Q: The target is a DUF3081 domain-containing protein from Alteromonadaceae: MKNDIDSKFILSVFDKIIQHGEKKGEEHFLMGIKVYTDFDGYTLFVEDAQVQLNFGFHNKYHFNYEKEEHCEKFIKKLKAIDDEY

My starting binder is a nanobody: EVQLVESGGGLVKPGGSLRLSCAASGFTDDIIIMAWFRQAPGKEREFVSAIITRRYIPYADSVKGRFTISRDNAKNSLYLQMNSLRAEDTAVYYCAADIATSDSIFDDGNTVWGQGTLVTVSS

The two are predicted to dock like this:
């Protein structure tokens, strides 16, 4: 399951959320996932209630979560978005 | 590996225009993101613009409305159209690419930089 997740996948899902999600201010929401950026414009955040993934230009990813099951559910939500759209 | 070569820099008067090019060669299928950065003398390198996704193409606030980034996938080239140039735009402009080194986001990627092209905006 984790082996299916690469930077191209994350960027594809981010793009789909921007395209299809509900825009609230500078944030977009789709299927339980929120996306936004910081003030520099190129650090991306993809998150649900329990997991935050940030992604910078230098192809560096930081997952912030407490439990492995939270990360697994988060990844399933991303895959569901990718499959739906 | 991937190599990036910038061109198009030069001397231009305030209010002028210049178009920068960045040609990518090598294993270009590994390129995830392409971007422009710049570095003025005595300052830290700063972000100018990137094509992050088809729909998310951020610009630094200082260049919004004046600079336009574009990409020609057939030529593996990145462009920066710079209009209404100001003295503060004087810098070495660098093309950068983020390269996937693995199929997993749990592994680090890598950034490749070009040699830079000098843009001088002066009377």
């Amino acid at each position: 399951m984790k082996n299916d997740i690469d930077s191209k996948f994350i960027l594809s899902v981010f793009d789909k959320i921007i395209q299809h999600g509900e825009k609230k201010g500078e944030e977009h929401f789709l299927m339980g996932i929120k996306v936004y950026t910081d003030f520099d414009g190129y650090t991306l955040f993809v998150e649900d209630a329990q997991v935050q993934l940030n992604f910078g230009f230098h192809n560096k990813y930081h997952f912030n979560y407490e439990k492995e099951e939270h990360c697994e559910k988060f990844i399933k939500k991303l895959k569901a978005i990718d499959d739906e759209y | 590996e991937v190599q990036l070569v910038e061109s198009g820099g030069g001397l231009v008067k305030p209010g002028g225009s210049l178009r920068l090019s960045c040609a990518a060669s090598g294993f270009t299928d590994d390129i995830i993101i392409m971007a422009w950065f710049r570095q003025a003398p005595g300052k830290e390198r700063e972000f100018v613009s990137a094509i992050i996704t088809r729909r998310y193409i951020p610009y630094a606030d200082s260049v919004k409305g004046r600079f336009t980034i574009s990409r020609d996938n057939a030529k593996n080239s990145l462009y920066l159209q710079m209009n209404s140039l100001r003295a503060e735009d004087t810098a070495v402009y660098y093309c950068a690419a983020d390269i996937a080194t693995s199929d997993s986001i749990f592994d680090d990627g890598n950034t490749v930089w070009g040699q830079g092209t000098l843009v001088t905006v002066s009377s």

Where does it sit?

A: Every structure and outcome here is predicted, and nothing is measured. Numbering runs sequentially along each chain, without an antibody scheme. The binder's CDR2 meets target Leu11, Phe14 and Asp15 on a helix, while CDR3 reaches target Ile5 and Phe63. Residues from CDR1, CDR3 and the framework surround target Phe57 on a loop. Each round is compared with the reference, the best design so far.

Q: Tell me whether I32Q/R54K/A100S/D103N affects binding.

A: It seems to: predicted binding weakens sharply. The variant cannot be placed reliably on the target. The original residues only graze the surface, so their contacts don't explain the loss.

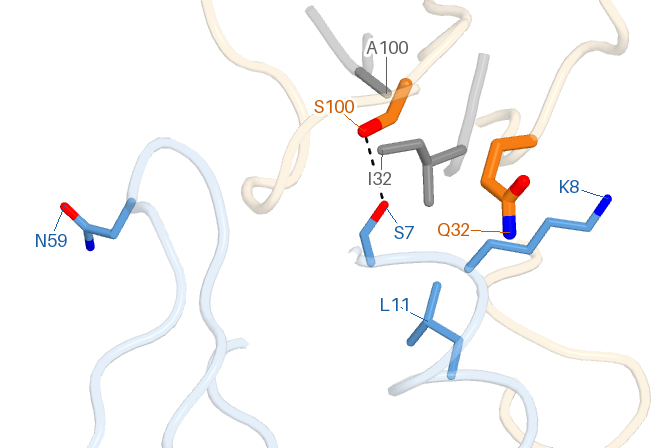
I32Q and A100S near target Ser7, Lys8, Leu11 and Asn59, with old side chains gray, new ones orange and target residues blue. The close-ups each come from a single predicted structure, whose polar contacts are dashed; the text follows the consensus of the predictions, so the two can differ.

Q: Is I32L/R55N/D98Y/S104G an upgrade or a downgrade?

A: A predicted upgrade, and it becomes the reference. Binder Leu32 settles against target Ser7, Lys8 and Leu11. Binder Tyr98 trades aspartate's hydrogen bonds for packing along target Phe55, Gly56 and Phe57. Binder Asn55 hydrogen-bonds to target Asp15 without arginine's salt bridge, and position 104 stays peripheral. Better packing may outweigh the lost polar contacts, though no replacement is isolated.

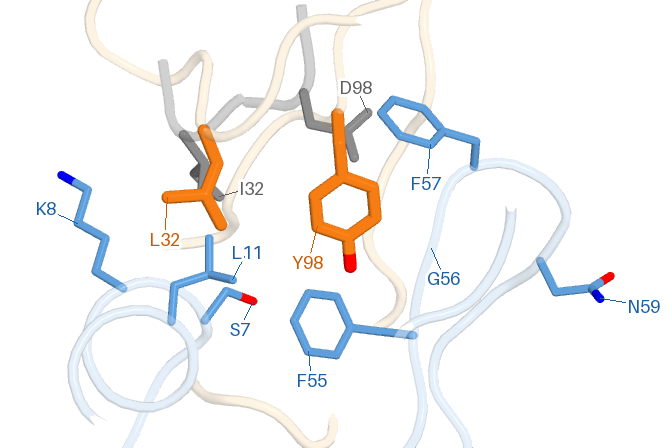
D98Y and I32L with target Ser7, Lys8, Leu11 and Phe55 to Phe57.

Q: Does I52W/D103G weaken or strengthen the grip?

A: Strengthens it, in the prediction, and both replacements carry forward. Binder Ile52 touches only target Leu44, whereas tryptophan also spans Thr37, Tyr42, Thr43 and Phe57. Binder Gly103 merely brushes target Asp6, so the broad ring is the likelier contributor.

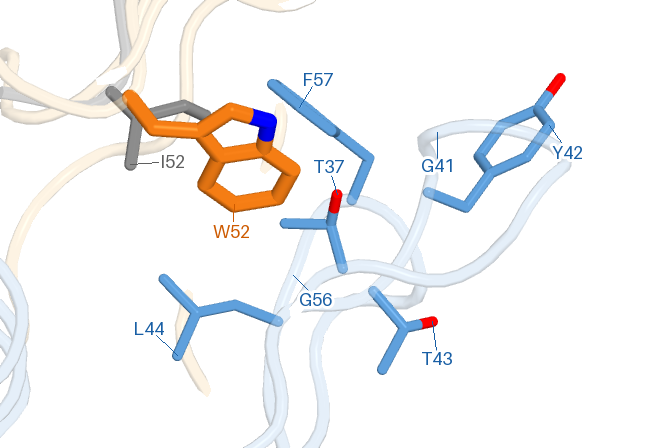
I52W with target Thr37, Tyr42, Thr43, Leu44 and Phe57.

Q: What is your best estimate for Y56L/G103Q?

A: It weakens binding greatly, by this estimate. Binder Tyr56 lies against target Phe14 and Ile18 and hydrogen-bonds to Thr37. Leucine, shorter and lacking a hydroxyl, keeps only Phe14, which may explain the drop. Binder Gln103 finds no lasting contact.

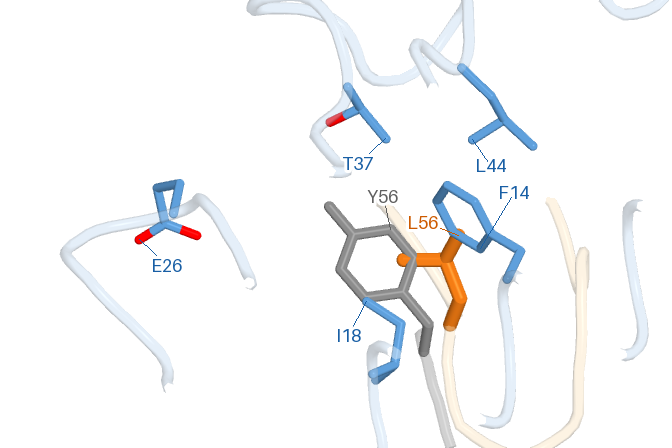
Y56L with target Phe14, Ile18 and Thr37.

Q: Would ordering T53K/T111N give me a better binder?

A: No, a far worse one is predicted, with no dependable placement. In the reference, binder Thr53 touches target Leu11 and hydrogen-bonds to Asp15, while binder Thr111 bonds to target Asn59 and the Phe57 backbone. Lysine may be too long for its spot, despite the acid nearby.

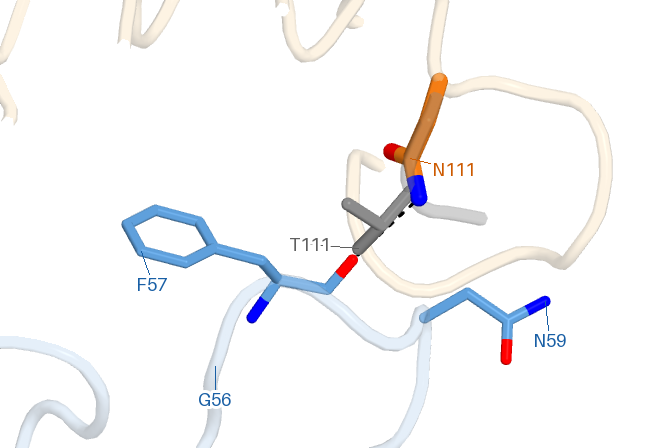
T111N with target Gly56, Phe57 and Asn59.

Q: Tell me whether T53A/N55R/Y98W/I105N changes binding.

A: It seems to: computed binding falls steeply, and the pose is uncertain. Alanine lacks the hydroxyl that binder Thr53 can offer target Asp15, and asparagine puts a polar group where binder Ile105 meets target Ile5, Ile10 and Leu53. Any of the replacements could be responsible.

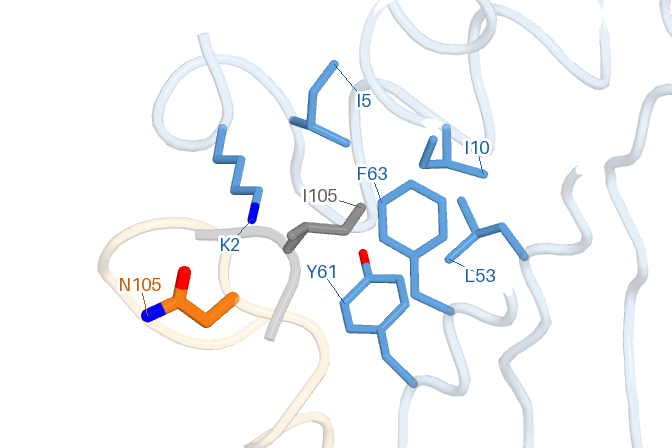
I105N, laid onto the earlier design's pose, with target Ile5, Ile10, Leu53, Tyr61 and Phe63.

Q: Is D30W/L32F/A96Y/Y98Q an upgrade or a downgrade?

A: A large predicted downgrade, without a trustworthy pose. Binder Ala96 already touches target Phe57, and binder Leu32 rests on the target helix, so rings there may crowd the interface. Glutamine also removes the binder's aromatic surface at 98. These causes cannot be separated.

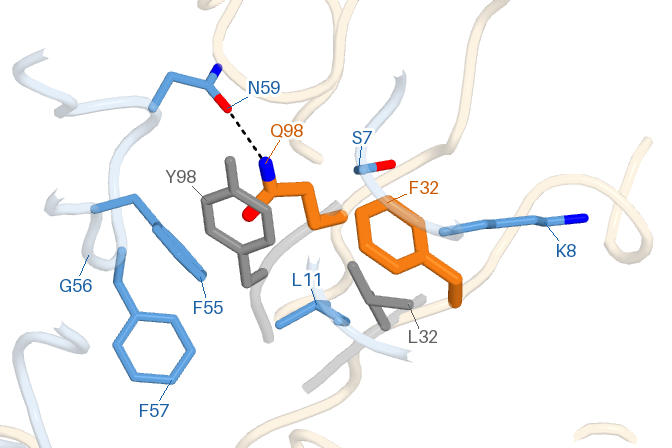
Y98Q and L32F with target Ser7, Lys8, Leu11 and Phe55 to Phe57.

Q: Does Y56H/G103A loosen or tighten the grip?

A: It is predicted to loosen it considerably. Binder His56 keeps target Phe14 but loses Ile18, and its hydrogen bond moves from Thr37 to the Gly41 backbone. Binder Ala103 has no steady partner. As with leucine, tyrosine's reach and hydroxyl may be missed, although both rounds also remove binder Gly103.

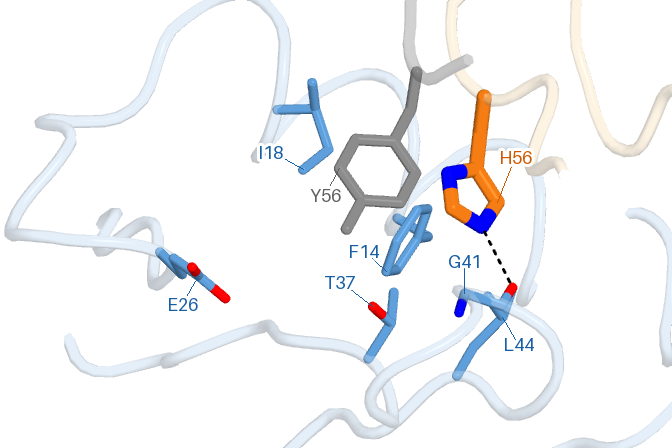
Y56H with target Phe14, Ile18, Thr37, Gly41 and Leu44.

Q: Would you estimate that Y98L/T111N strengthens, weakens or preserves binding?

A: Weakens, by this estimate. Binder Leu98 retains target Gly56 and Phe57 but gives up Ser7 and Phe55. Binder Asn111 keeps most of threonine's contacts, though its backbone no longer bonds to target Asn59. Either loss could matter.

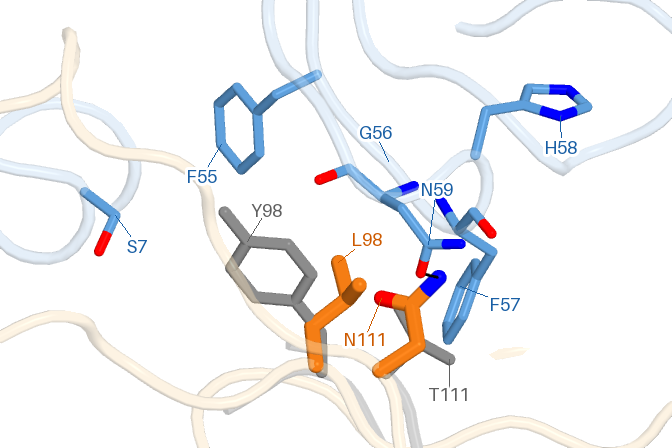
Y98L and T111N with target Ser7 and Phe55 to Asn59.

Q: Would W52I/N55R be a better binder than I have now?

A: No, it is expected to be much worse. Both replacements restore starting residues. Binder Arg55 regains its salt bridge to target Asp15, while binder Ile52 shrinks back to target Leu44 alone. The salt bridge apparently cannot make up for tryptophan's wide coverage.

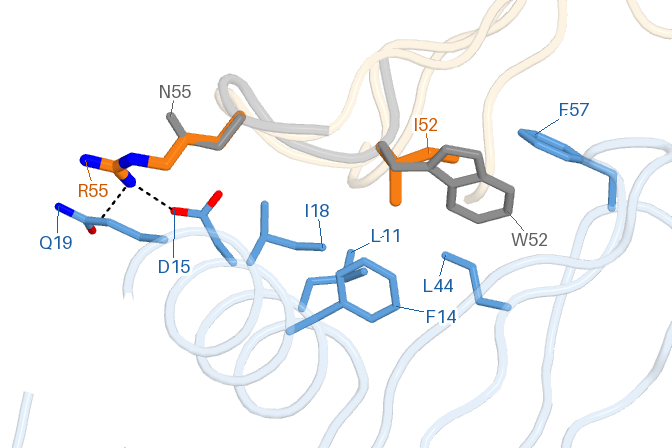
W52I and N55R with target Asp15, Gln19, Leu44 and Phe57.

Q: Tell me whether T53L/Y98F makes a difference.

A: It seems to: modelled binding is far weaker, and no convincing pose emerges. Both replacements remove a hydroxyl. Binder Tyr98 shows no hydrogen bond to the target, whereas binder Thr53 bonds to target Asp15, making position 53 the stronger suspect.

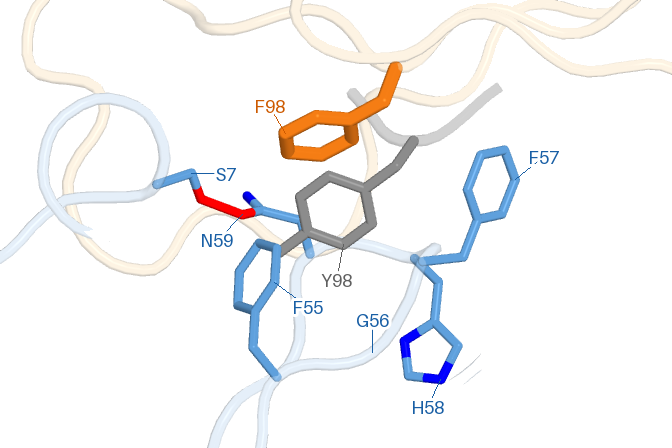
Y98F with target Ser7, Phe55, Gly56 and Phe57.

Q: Is T53G/I105P a step up or down?

A: A long step down, as predicted. Binder Gly53 loses target Leu11 and the hydrogen bond to Asp15. Binder Pro105, which has no backbone NH, loses isoleucine's backbone bond to target Ile5 and its packing against Ile10, Leu53, Tyr61 and Phe63. This round alone cannot apportion the damage.

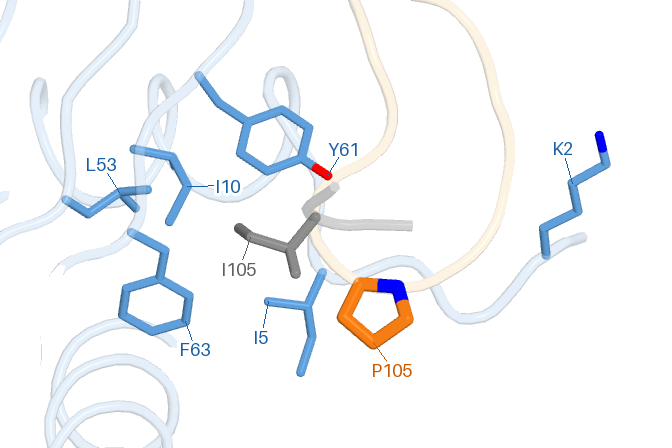
I105P with target Ile5, Ile10, Leu53, Tyr61 and Phe63.

Q: Does I33P/N110D weaken or strengthen the grip?

A: Neither; the predicted grip is essentially unchanged, and the reference stays. Binder Pro33 touches target Leu11 and Phe57 just as isoleucine does, while binder position 110 gives up only a glancing contact with target Asn59.

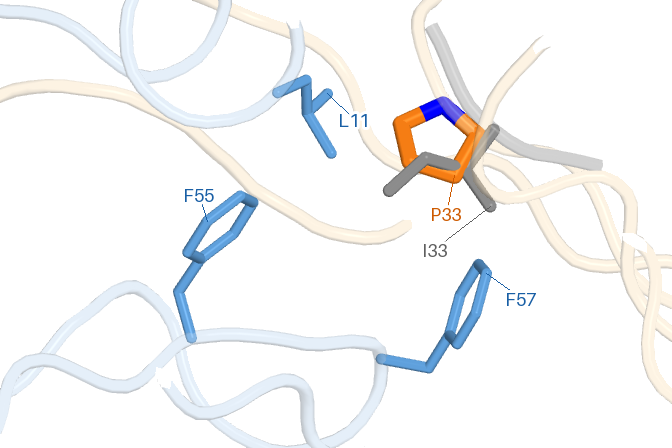
I33P with target Leu11, Phe55 and Phe57.

Q: What do you estimate for L32V/A100F/I105L/F106G?

A: Weaker predicted binding. The shorter binder Val32 loses target Ser7 and Lys8, binder Leu105 loses the backbone bond to target Ile5, and binder Gly106 gives up target Lys2 and Phe63. Binder Phe100 adds target Asp6, apparently too little to compensate.

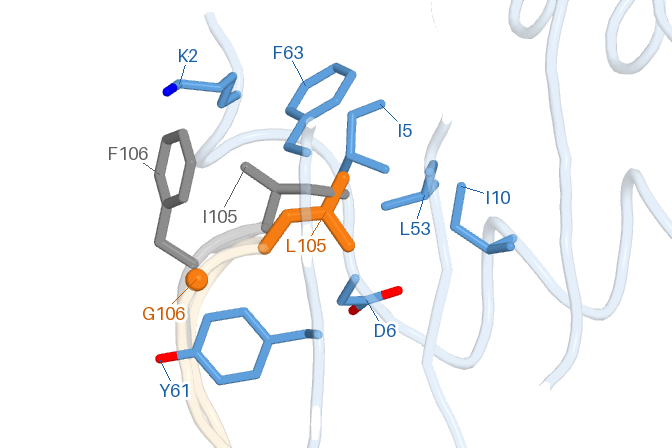
I105L and F106G with target Lys2, Ile5, Tyr61 and Phe63.

Q: Would ordering R54N/N55G/G104N/T111S get me a better binder?

A: No, a much worse one by prediction, with no reliable placement. Glycine removes the side chain of binder Asn55, which meets target Asp15 and Gln19, and serine trims a methyl from binder Thr111 beside target Phe57. Both are plausible costs, but the peripheral replacements could also disturb the loops.

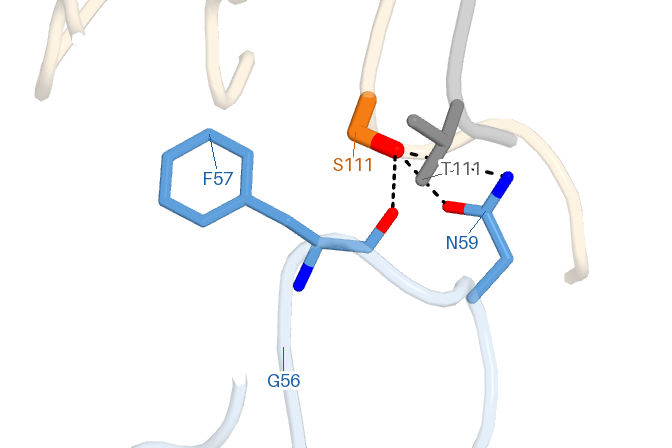
T111S with target Gly56, Phe57 and Asn59.

Q: Tell me whether Y56G/Y98R affects binding.

A: It seems to: predicted binding drops heavily, and the pose is unresolved. The binder loses one ring against target Phe14 and Ile18 and another along target Phe55 to Phe57. Glycine and a charged arginine are probably poor substitutes on these largely nonpolar surfaces.

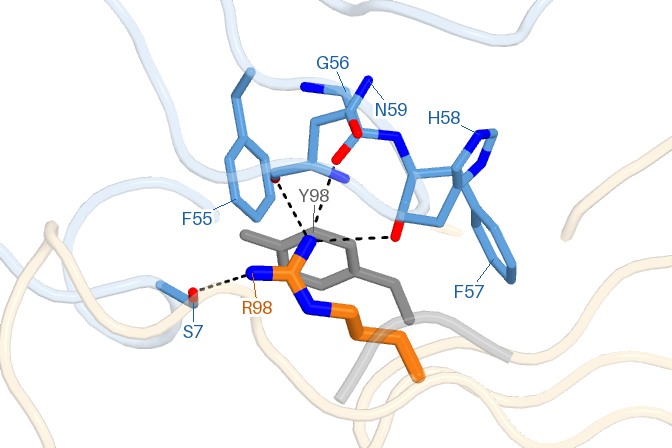
Y98R with target Ser7 and Phe55 to Asn59.

Q: Is I33F/I105P an upgrade or a downgrade?

A: A predicted upgrade, and the new reference. Binder Phe33 keeps target Leu11 and Phe57 and extends to Phe55 and Gly56. Binder Pro105 again sheds isoleucine's contacts, resting only on target Asp6. The added aromatic packing plausibly drives the gain. Since proline is tolerated here, T53G looks the likelier culprit in the earlier pairing.

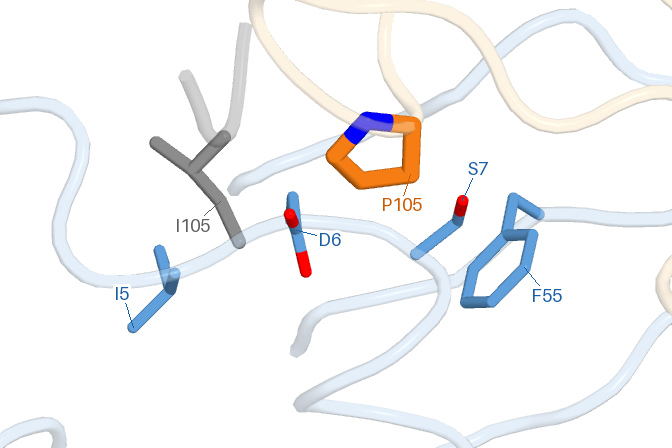
I105P, with the old binder laid onto the new pose, beside target Ile5, Asp6, Ser7 and Phe55.

Q: Which design is best overall?

A: That one, with far better predicted binding than the start and a confidently modelled interface. It carries I32L/I33F/I52W/R55N/D98Y/D103G/S104G/I105P: EVQLVESGGGLVKPGGSLRLSCAASGFTDDILFMAWFRQAPGKEREFVSAIWTRNYIPYADSVKGRFTISRDNAKNSLYLQMNSLRAEDTAVYYCAAYIATSGGPFDDGNTVWGQGTLVTVSS

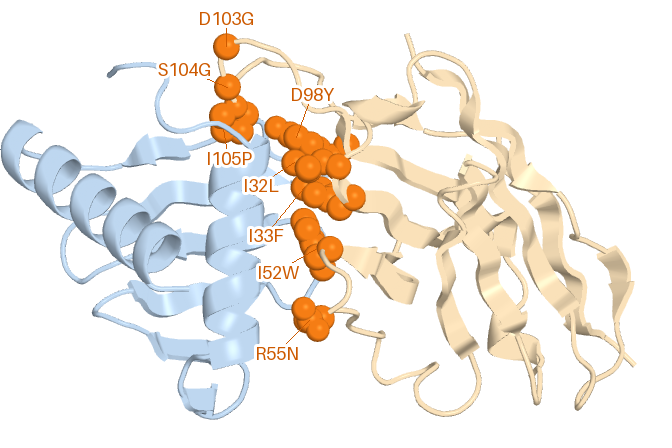
The whole final complex, with the target pale blue, the binder pale orange and side chains that differ from the start as orange spheres.

Q: What does this target want from a binder?

A: The predictions favor broad aromatic packing: binder Phe33 and Tyr98 along target Phe55 and Gly56, and binder Trp52 across target Tyr42 to Leu44 and Phe57. Binder Ala35, Phe37, Ala96 and Thr111 also surround target Phe57, with the threonine bonding to its backbone.

Along the target helix, they favor leucine at binder position 32 and compact hydrogen-bonding side chains, binder Thr53 and Asn55, facing target Asp15, where a salt bridge appears unnecessary. Binder Tyr56 supplies both packing against target Phe14 and Ile18 and a hydrogen bond to Thr37.

They disfavor shrinking binder Trp52 or replacing Thr53, Tyr56, Tyr98 or Thr111, since every variant doing so fares worse, whereas binder Ile105 can be given up in at least one setting despite its extensive contacts. Because the replacements always come in groups, each single-position preference remains an inference.